# Substitutions in a minibinder against bacterial diacylglycerol kinase

The target is a bacterial diacylglycerol kinase, or possibly one domain of it: MNRKVILYIATSLDGYIAKPNDDLGFLSIVEQEGEDYGYFKFVESVDTVIMGRKTYDWVMTKVSEFPHADKQSFIITRTARPSIGNTHFYTENLETLIKQLKAETGKNIFIDGGAEIVNELLKANLIDEFIISVIPILVGAGTKLFQDNRPELPLELISAQSFAKGLVQLHYKRI

The starting binder is: MKRELTESERAKEEAIRRILSGLGYTDENGKISRESFRRLKESEEYPVLRRFSFGFLYLLRRFLR

Modelled complex:
């Protein structure tokens, strides 16, 4: 069983995952009734979610239950907290966690942001596949998905698909 | 077009239903009126729900009356 570490995320065309002040309003550009952009098929393929603490905290200011409560989740933080159901607050080395999970049997591992976690995993070359939904907008400022000063990493194209509202979904794997 | 949900999709649908109920958007049968749906789309919660599920609107149709 070869578990994959998969980044599944949306960006503006110029590479931002959020506008200043964590504003995700630009995602509404591609909102279309009845269209999930492959999200549920992707979620079926995963059993574990990795998320940064800042993203988790932002989410929990708005909803009463963690939307990934149905999965095993690891919230990457420096501050120990008791687990909440299947959601664990992980304070040790992120690279060690990922390597441990890949050694176990299971489904794939979903990297659900934020940018800090993504950058850390990229520096360690621990992301196997990239499913990037490009939103048809240039945002110009905010939180960049991909940061500078990383080793070059060649990728192989698995697929590219366009959608009616101008979203283009790119699927790459590392070589 | 209505298709059969997988087990994973049903689990996510149930989690979303619980969240919507906890926020006060559902009736006792777990359904959302069109008025409540409009309020939801204008709410501070909506961007978060959209982030976790591009398919949120897909599932939301299953909750409408």
């Amino acid at each position: 069983m070869n578990r994959k570490v998969i980044l599944y995320i949306a960006t503006s065309l110029d590479g931002y995952i959020a506008k200043p002040n964590d504003d995700l309003g630009f995602l509404s550009i591609v909102e279309q009734e009845g269209e999930d952009y492959g999200y549920f098929k992707f979620v079926e393929s995963v059993d574990t979610v990795i998320m940064g603490r800042k993203t988790y905290d932002w989410v929990m200011t708005k909803v009463s239950e963690f939307p990934h409560a149905d999965k095993q989740s690891f919230i990457i933080t420096r501050t120990a907290r008791p687990s909440i159901g299947n959601t664990h607050f992980y304070t040790e080395n992120l690279e060690t966690l990922i390597k441990q999970l890949k050694a176990e049997t299971g489904k794939n591992i979903f990297i659900d942001g934020g940018a800090e976690i993504v950058n850390e995993l990229l520096k360690a070359n621990l992301i196997d596949e990239f499913i990037i939904s490009v939103i048809p907008i240039l945002v110009g400022a905010g939180t960049k998905l991909f940061q500078d000063n990383r080793p070059e990493l060649p990728l192989e194209l698995i697929s590219a698909q366009s959608f009616a509202k101008g979203l283009v979904q790119l699927h790459y794997k590392r070589i | 077009m209505k298709r059969e949900l997988t087990e994973s999709e049903r689990a996510k649908e149930e989690a979303i239903r619980r969240i919507l109920s906890g926020l006060g958007y559902t009736d006792e049968n777990g359904k959302i009126s069109r008025e409540s749906f409009r309020r939801l789309k204008e709410s501070e919660e909506y961007p978060v729900l959209r982030r976790f599920s591009f398919g949120f609107l897909y599932l939301l149709r299953r909750f409408l009356r």

Every structure and outcome described here is a computed prediction, and none has been measured in an experiment.

1. Alanine 15, in the binder's first helix, only grazes target Pro67. Does changing alanine 15 to isoleucine disrupt association with the target? Prediction: no, association is promoted. Ile15 lies against target Glu65, Pro67, Ala69 and Asp70, so the larger, branched side chain probably fills space along this loop that a methyl group leaves open. This variant becomes the template, the best design so far, on which further substitutions are made and against which they are judged.

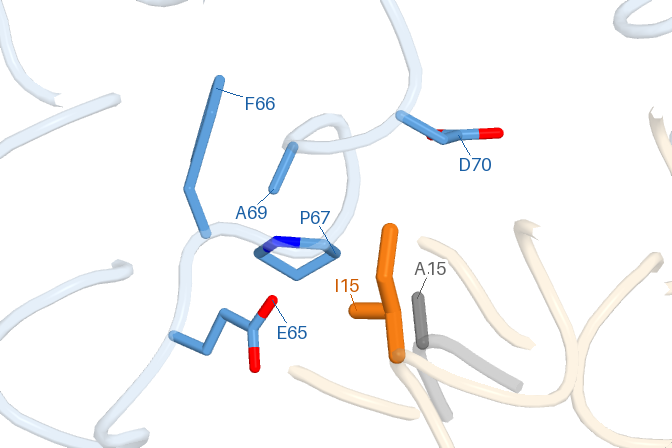
Alanine 15 to isoleucine, with the old side chain in gray, the new one in orange, and target Glu65, Phe66, Pro67, Ala69 and Asp70 in blue. Each close-up shows one of several predicted models, with close polar atoms joined by dashes; the text goes by what most predictions agree on, which may be fewer bonds.

2. Binder Phe54, in the loop between helices 3 and 4, touches target Val30, Asp36 and Tyr37. Which way does affinity move with phenylalanine 54 to proline? Prediction: sharply upward. Pro54 rests on target Tyr39, which binder Lys12 now also reaches. Proline restricts the backbone and may hold the loop in a shape that suits this surface. The substitution joins the template.

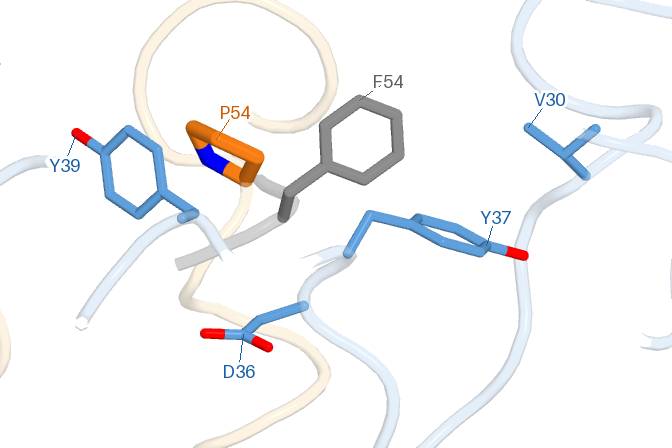
Phenylalanine 54 to proline, with target Val30, Asp36, Tyr37 and Tyr39.

3. In binder helix 1, Ser8 touches target Glu44, while Lys12 lies against target Tyr39 and Phe40, hydrogen-bonds to His68 and the Pro67 backbone, and forms a salt bridge with Asp70. In helix 3, Tyr46 hydrogen-bonds to target Glu31. Would serine 8 to valine, lysine 12 to serine and tyrosine 46 to serine together hurt the binder's grip? Prediction: yes, they would weaken it greatly. The binder cannot be placed reliably, so there are no new contacts to interpret. Lost polar bonds may be responsible, but no single substitution can be blamed from this variant. The template stands.

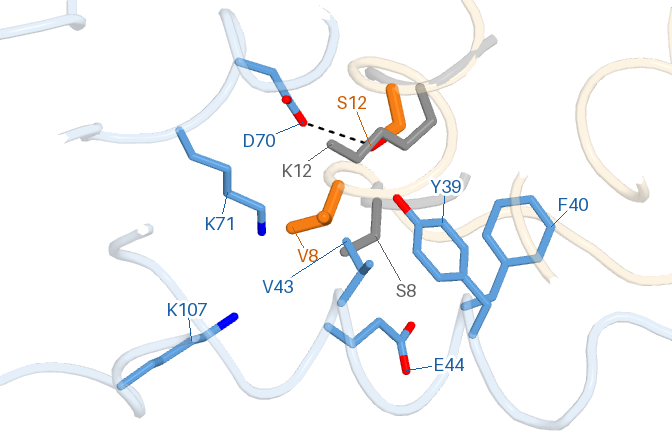
Lysine 12 to serine and serine 8 to valine, with target residues including Tyr39, Phe40, Glu44 and Asp70.

4. Binder Ser8 and Lys12 still have those contacts, and Ser53, in the loop after helix 3, just brushes target Pro67. Is it true that serine 8 to valine, lysine 12 to serine and serine 53 to methionine would impair recognition? Prediction: not true; recognition would improve. Val8 meets target Val43 and Glu44, Ser12 touches target Phe40, and Met53 settles against target Pro67. Added nonpolar contact may outweigh the lysine's lost bonds, though the credit cannot be divided. The contrast with the previous variant casts suspicion on its loss of Tyr46. All three substitutions enter the template.

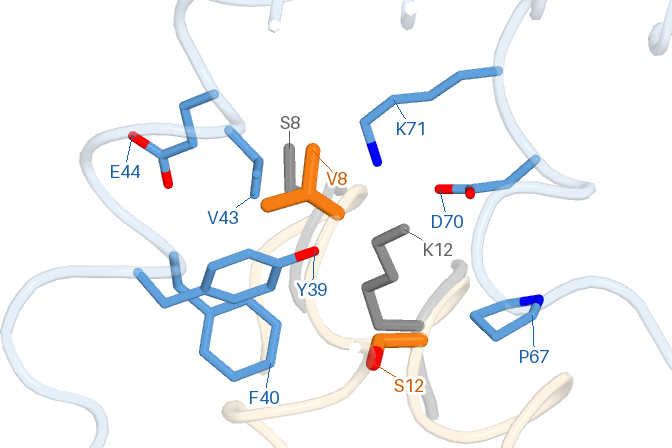
Lysine 12 to serine and serine 8 to valine, with target residues including Phe40, Val43, Glu44, Pro67 and Asp70.

5. Phe52, in binder helix 3, sits among target Met51, Thr55, Trp58, Val59, Pro67 and Asp112. What consequence does phenylalanine 52 to leucine have for binding? Prediction: binding becomes much weaker. Leu52 reaches only target Val59 and Pro67. Although hydrophobic, leucine seems too small for the largely nonpolar pocket that the ring fills. The template keeps Phe52.

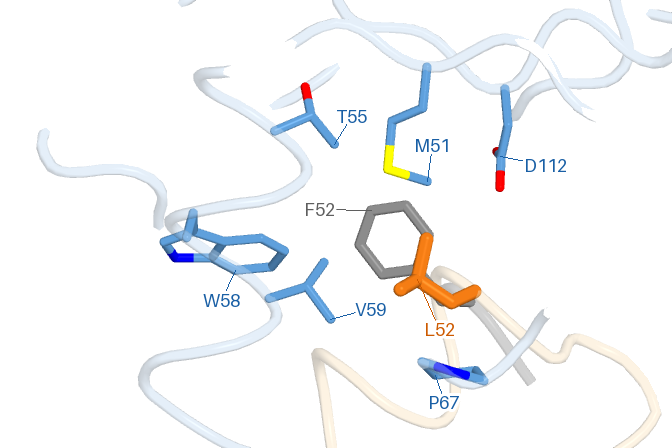
Phenylalanine 52 to leucine, with target Met51, Thr55, Trp58, Val59, Pro67 and Asp112.

6. Tyr46, in binder helix 3, both leans on target Glu31 and hydrogen-bonds to it. After tyrosine 46 to serine alone, how well does the design bind? Prediction: probably far less well than before. Ser46 makes no lasting contact with the target, and contacts along helix 1 shift too. Serine retains a hydroxyl, but presumably cannot carry it to the glutamate without the ring's length. Tyr46 stays.

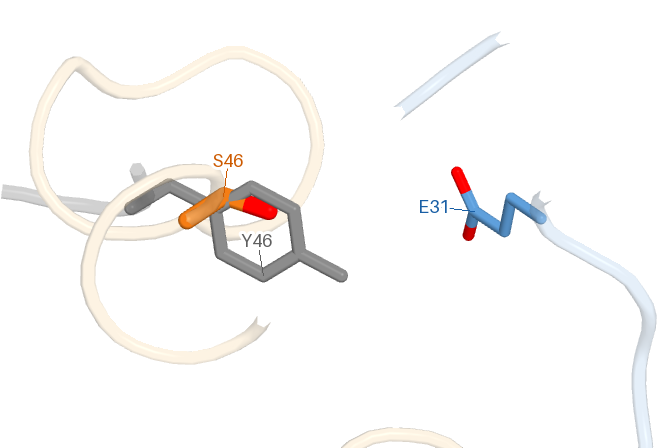
Tyrosine 46 to serine, with target Glu31.

7. Lys41, in binder helix 2, has only marginal contact with target Glu31. Does lysine 41 to arginine disrupt association? Prediction: no, association is essentially unaffected. Arg41 forms a salt bridge with that glutamate, perhaps adding little because binder Tyr46 and Arg50 already engage it. The substitution is not carried forward.

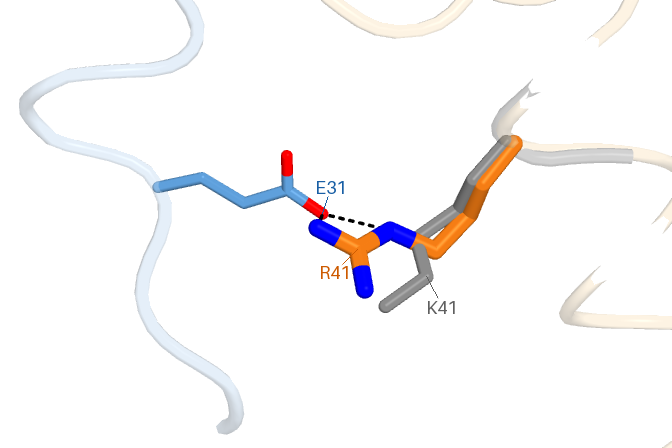
Lysine 41 to arginine, with target Glu31.

8. Binder Ala11 in helix 1 touches target Asp70, Tyr46 holds target Glu31, and Tyr58 in helix 4 lies over target Gly34, Asp36 and Phe40. In which direction does affinity move with alanine 11 to lysine, tyrosine 46 to serine and tyrosine 58 to valine? Prediction: downward. Lys11 still touches Asp70, Val58 keeps the tyrosine's partners and adds target Glu35, and Ser46 lets go of Glu31. Losing Tyr46 is the likely cause. The drop is smaller than for that loss alone, so the other substitutions may partly compensate. The template is unchanged.

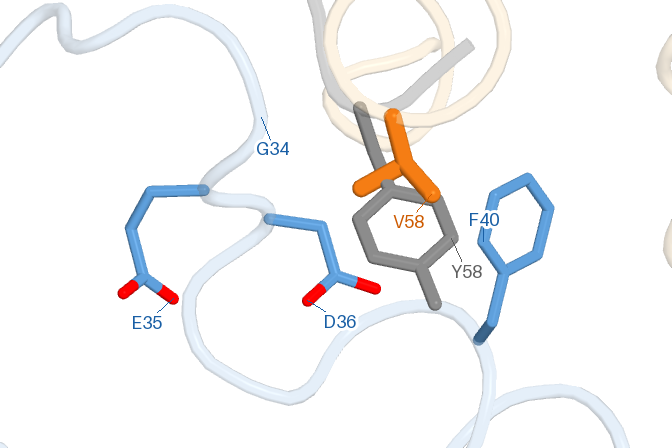
Tyrosine 58 to valine, with target Gly34, Glu35, Asp36 and Phe40.

9. Binder Lys41 skims target Glu31, Tyr46 bonds to it, and Phe63 in helix 4 has no consistent partner on the target. Would lysine 41 to arginine, tyrosine 46 to serine and phenylalanine 63 to leucine loosen the binder's grip? Prediction: yes, severely. Arg41 pairs with Glu31, while neither Ser46 nor Leu63 holds the target. A salt bridge to the same glutamate apparently cannot replace the tyrosine. None of these substitutions is kept.

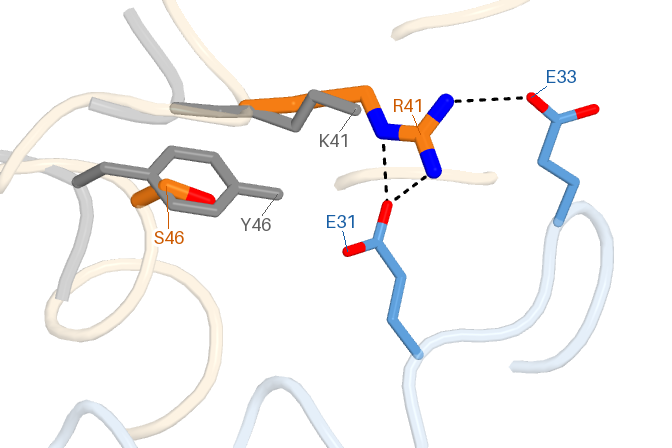
Lysine 41 to arginine and tyrosine 46 to serine, with target Glu31 and Glu33.

10. Glu9, in binder helix 1, rests against target Phe40. Is it true that glutamate 9 to tryptophan would impair recognition? Prediction: true, and by a large margin. Trp9 keeps that contact and adds a hydrogen bond to target Glu44, but binder Arg18, Arg34 and Val48 lose contacts with target Glu65, Glu33 and Val63, respectively. The local contacts do not explain the drop, though the bulky ring may shift how the binder sits. The template keeps Glu9.

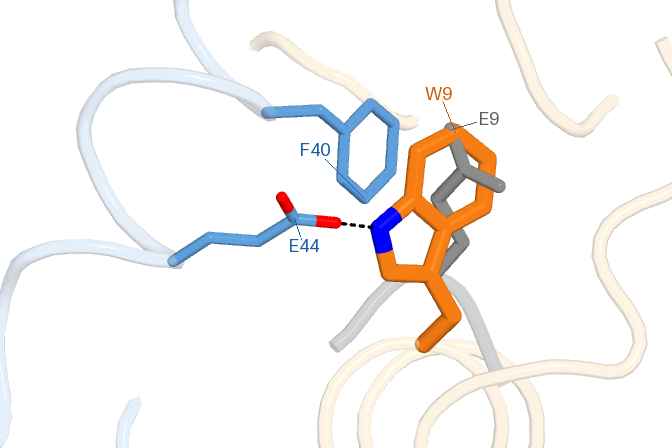
Glutamate 9 to tryptophan, with target Phe40 and Glu44.

11. Ile19, further along binder helix 1, touches target Val63. What does isoleucine 19 to tryptophan do to binding? Prediction: binding becomes weaker. Trp19 touches the same valine and gains no partner, while contacts elsewhere disappear, including that of binder Val48 with target Val59. The extra bulk probably disturbs the neighboring fit. Ile19 is retained.

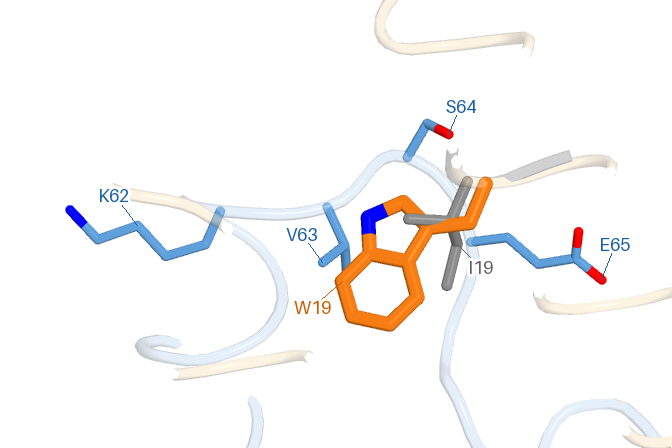
Isoleucine 19 to tryptophan, with target Lys62, Val63, Ser64 and Glu65.

12. In binder helix 3, Glu45 touches target Lys62, and Arg50 lies along target Leu27 and Ser28 while forming a salt bridge with Glu31. Binder Tyr58 covers target Gly34, Asp36 and Phe40. After glutamate 45 to arginine, arginine 50 to asparagine and tyrosine 58 to phenylalanine, how well does the design bind? Prediction: probably less well than before. Arg45 adds a hydrogen bond to the Lys62 backbone and Phe58 keeps the tyrosine's contacts, but Asn50 scarcely reaches the arginine's partners. Lost length and charge at position 50 are a plausible cause, though that substitution is not tested alone. The template stays as it is.

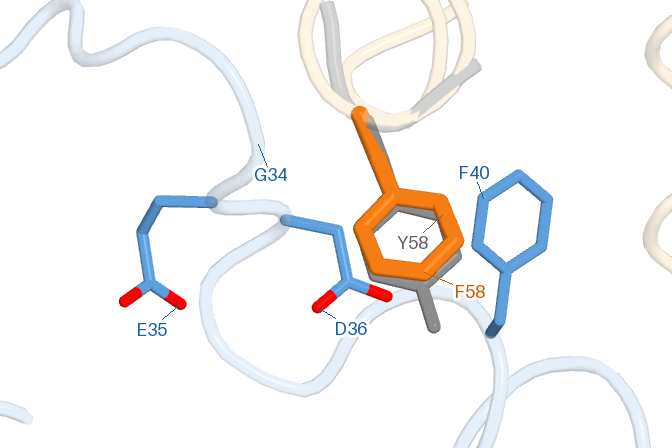
Tyrosine 58 to phenylalanine, with target Gly34, Glu35, Asp36 and Phe40.

13. Arg34, in binder helix 2, forms a salt bridge with target Glu33. Does arginine 34 to methionine disrupt association? Prediction: no, association stays about the same. Met34 makes no persistent contact, and binder Arg61 pairs with Glu33 instead. The original bridge seems replaceable, so its disappearance in several earlier variants need not explain their outcomes. The template retains Arg34.

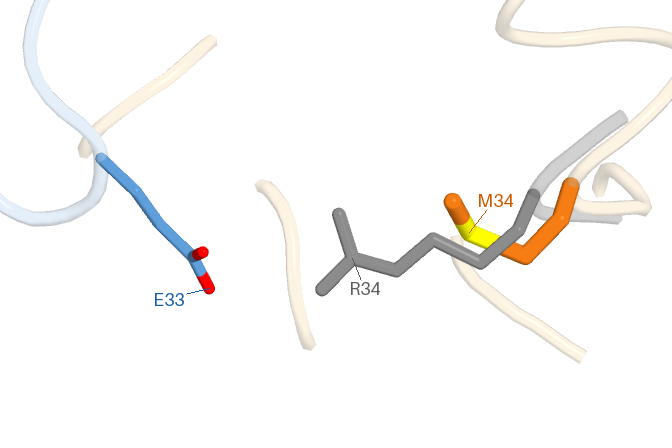
Arginine 34 to methionine, with target Glu33.

14. Arg51, in binder helix 3, runs past target Ile9, Leu24 and Leu27, and forms both a salt bridge with target Asp112 and a hydrogen bond to its backbone. Which way does affinity move with arginine 51 to histidine? Prediction: downward. His51 retains only the Leu27 contact. Shorter and mostly uncharged, histidine probably can neither span the nonpolar patch nor pair with the aspartate. It is not adopted.

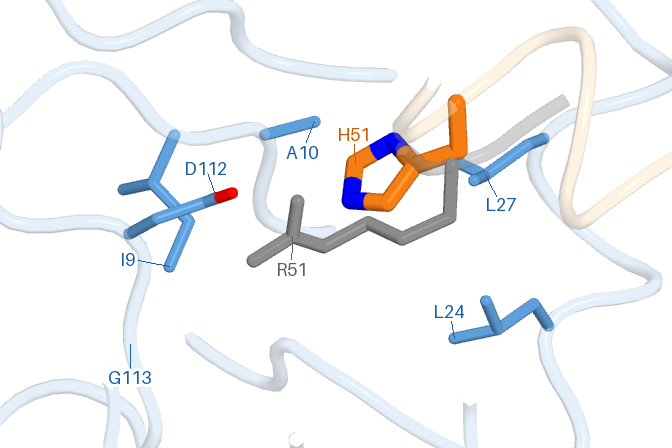
Arginine 51 to histidine, with target residues including Ile9, Leu24, Leu27 and Asp112.

15. Binder Glu9 touches target Phe40. In helix 4, Gly55 is only just in contact with target Asp36, Tyr39 and Phe40, while Leu57 lies against target Glu31 and Gln32 and shares a backbone-to-backbone hydrogen bond with Gly34. Would glutamate 9 to isoleucine, glycine 55 to tyrosine and leucine 57 to histidine hurt the binder's grip? Prediction: yes, it would be far weaker. Ile9 stays on Phe40, Tyr55 presses against Tyr39 and Phe40, and His57 keeps only Glu31. Binder Glu4 also comes near the like-charged target Glu44. Crowding at position 55, the lost backbone bond and charge repulsion could each contribute. The template is unchanged.

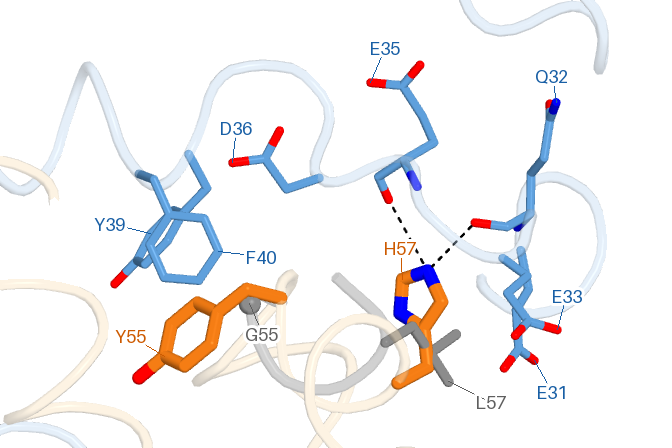
Leucine 57 to histidine and glycine 55 to tyrosine, with target residues including Glu31, Gln32, Tyr39 and Phe40.

16. Leu60, in binder helix 4, touches target Glu33. Is it true that leucine 60 to phenylalanine would impair recognition? Prediction: not true; recognition holds roughly steady. Phe60 meets the same glutamate, which probably offers a larger hydrophobic group little more to bury. Leu60 stays.

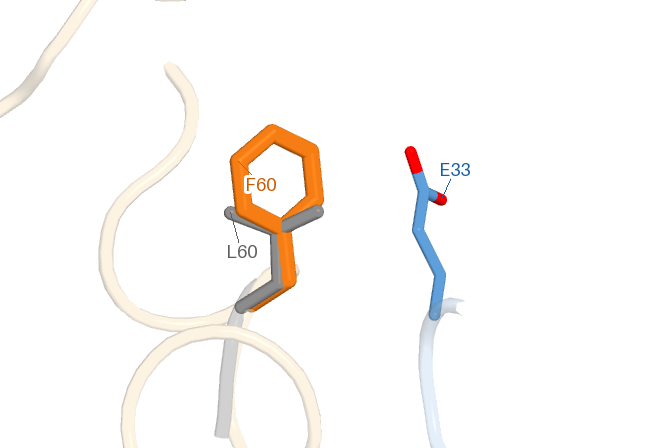
Leucine 60 to phenylalanine, with target Glu33.

17. Binder Arg51, as before, stretches across target Ile9, Leu24 and Leu27 to bond with Asp112. What consequence does arginine 51 to glutamate have for binding? Prediction: binding becomes much weaker. Glu51 touches both leucines but loses Ile9 and the bonds to Asp112. The penalty exceeds that of histidine, plausibly because a negative charge now faces the aspartate. The template keeps Arg51.

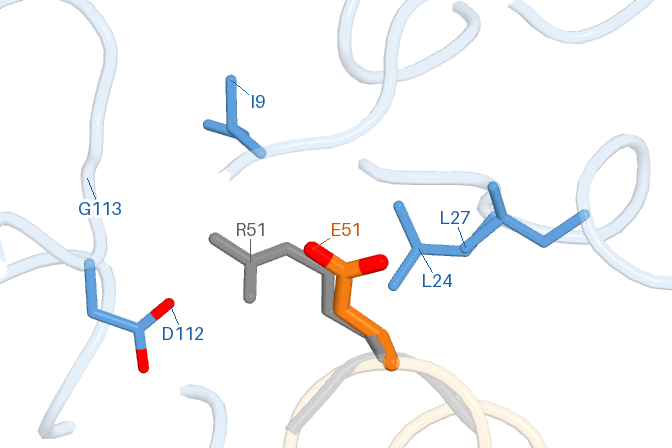
Arginine 51 to glutamate, with target Ile9, Leu24, Leu27, Asp112 and Gly113.

The best design overall is variant 4, which carries serine 8 to valine, lysine 12 to serine, alanine 15 to isoleucine, serine 53 to methionine and phenylalanine 54 to proline. It is predicted to bind far better than the starting design, and its interface is modelled with confidence.

Its sequence is: MKRELTEVERASEEIIRRILSGLGYTDENGKISRESFRRLKESEEYPVLRRFMPGFLYLLRRFLR

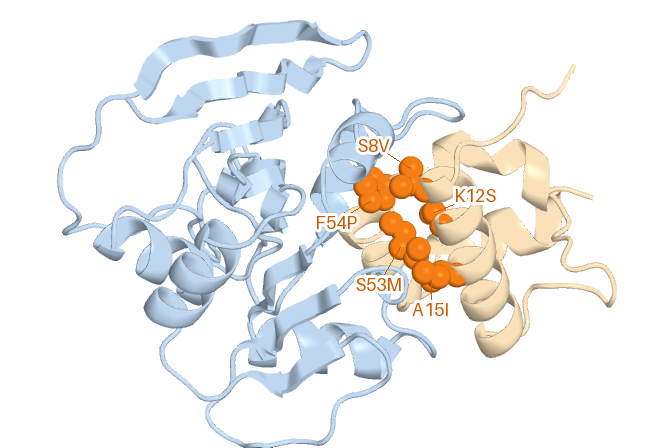
The whole final complex, with the target in pale blue, the binder in pale orange, and the side chains that differ from the start as orange spheres.

What, then, does this target want from a binder? The predictions favor an interface anchored by helix 3. Phenylalanine at position 52 fills the pocket around target Met51, Trp58 and Val59. Arginine at 51 supplies the length and positive charge to engage target Asp112, and tyrosine at 46 reaches target Glu31. Arginine at 50 probably helps as well, although the evidence comes from a combined variant.

Around that core, the predictions favor isoleucine at 15 against the target loop from Glu65 to Asp70, and proline at 54 against target Tyr39. Valine at 8, serine at 12 and methionine at 53 are supported only as a group, as is keeping glycine at 55 and leucine at 57.

The predictions argue against shrinking the side chains at 46 or 52, removing or reversing the charge at 51, and placing tryptophan at 9 or 19. The substitutions tried at 34, 41 and 60 make little computed difference, even when a salt bridge is made or broken, so a new contact alone is no assurance of better predicted binding.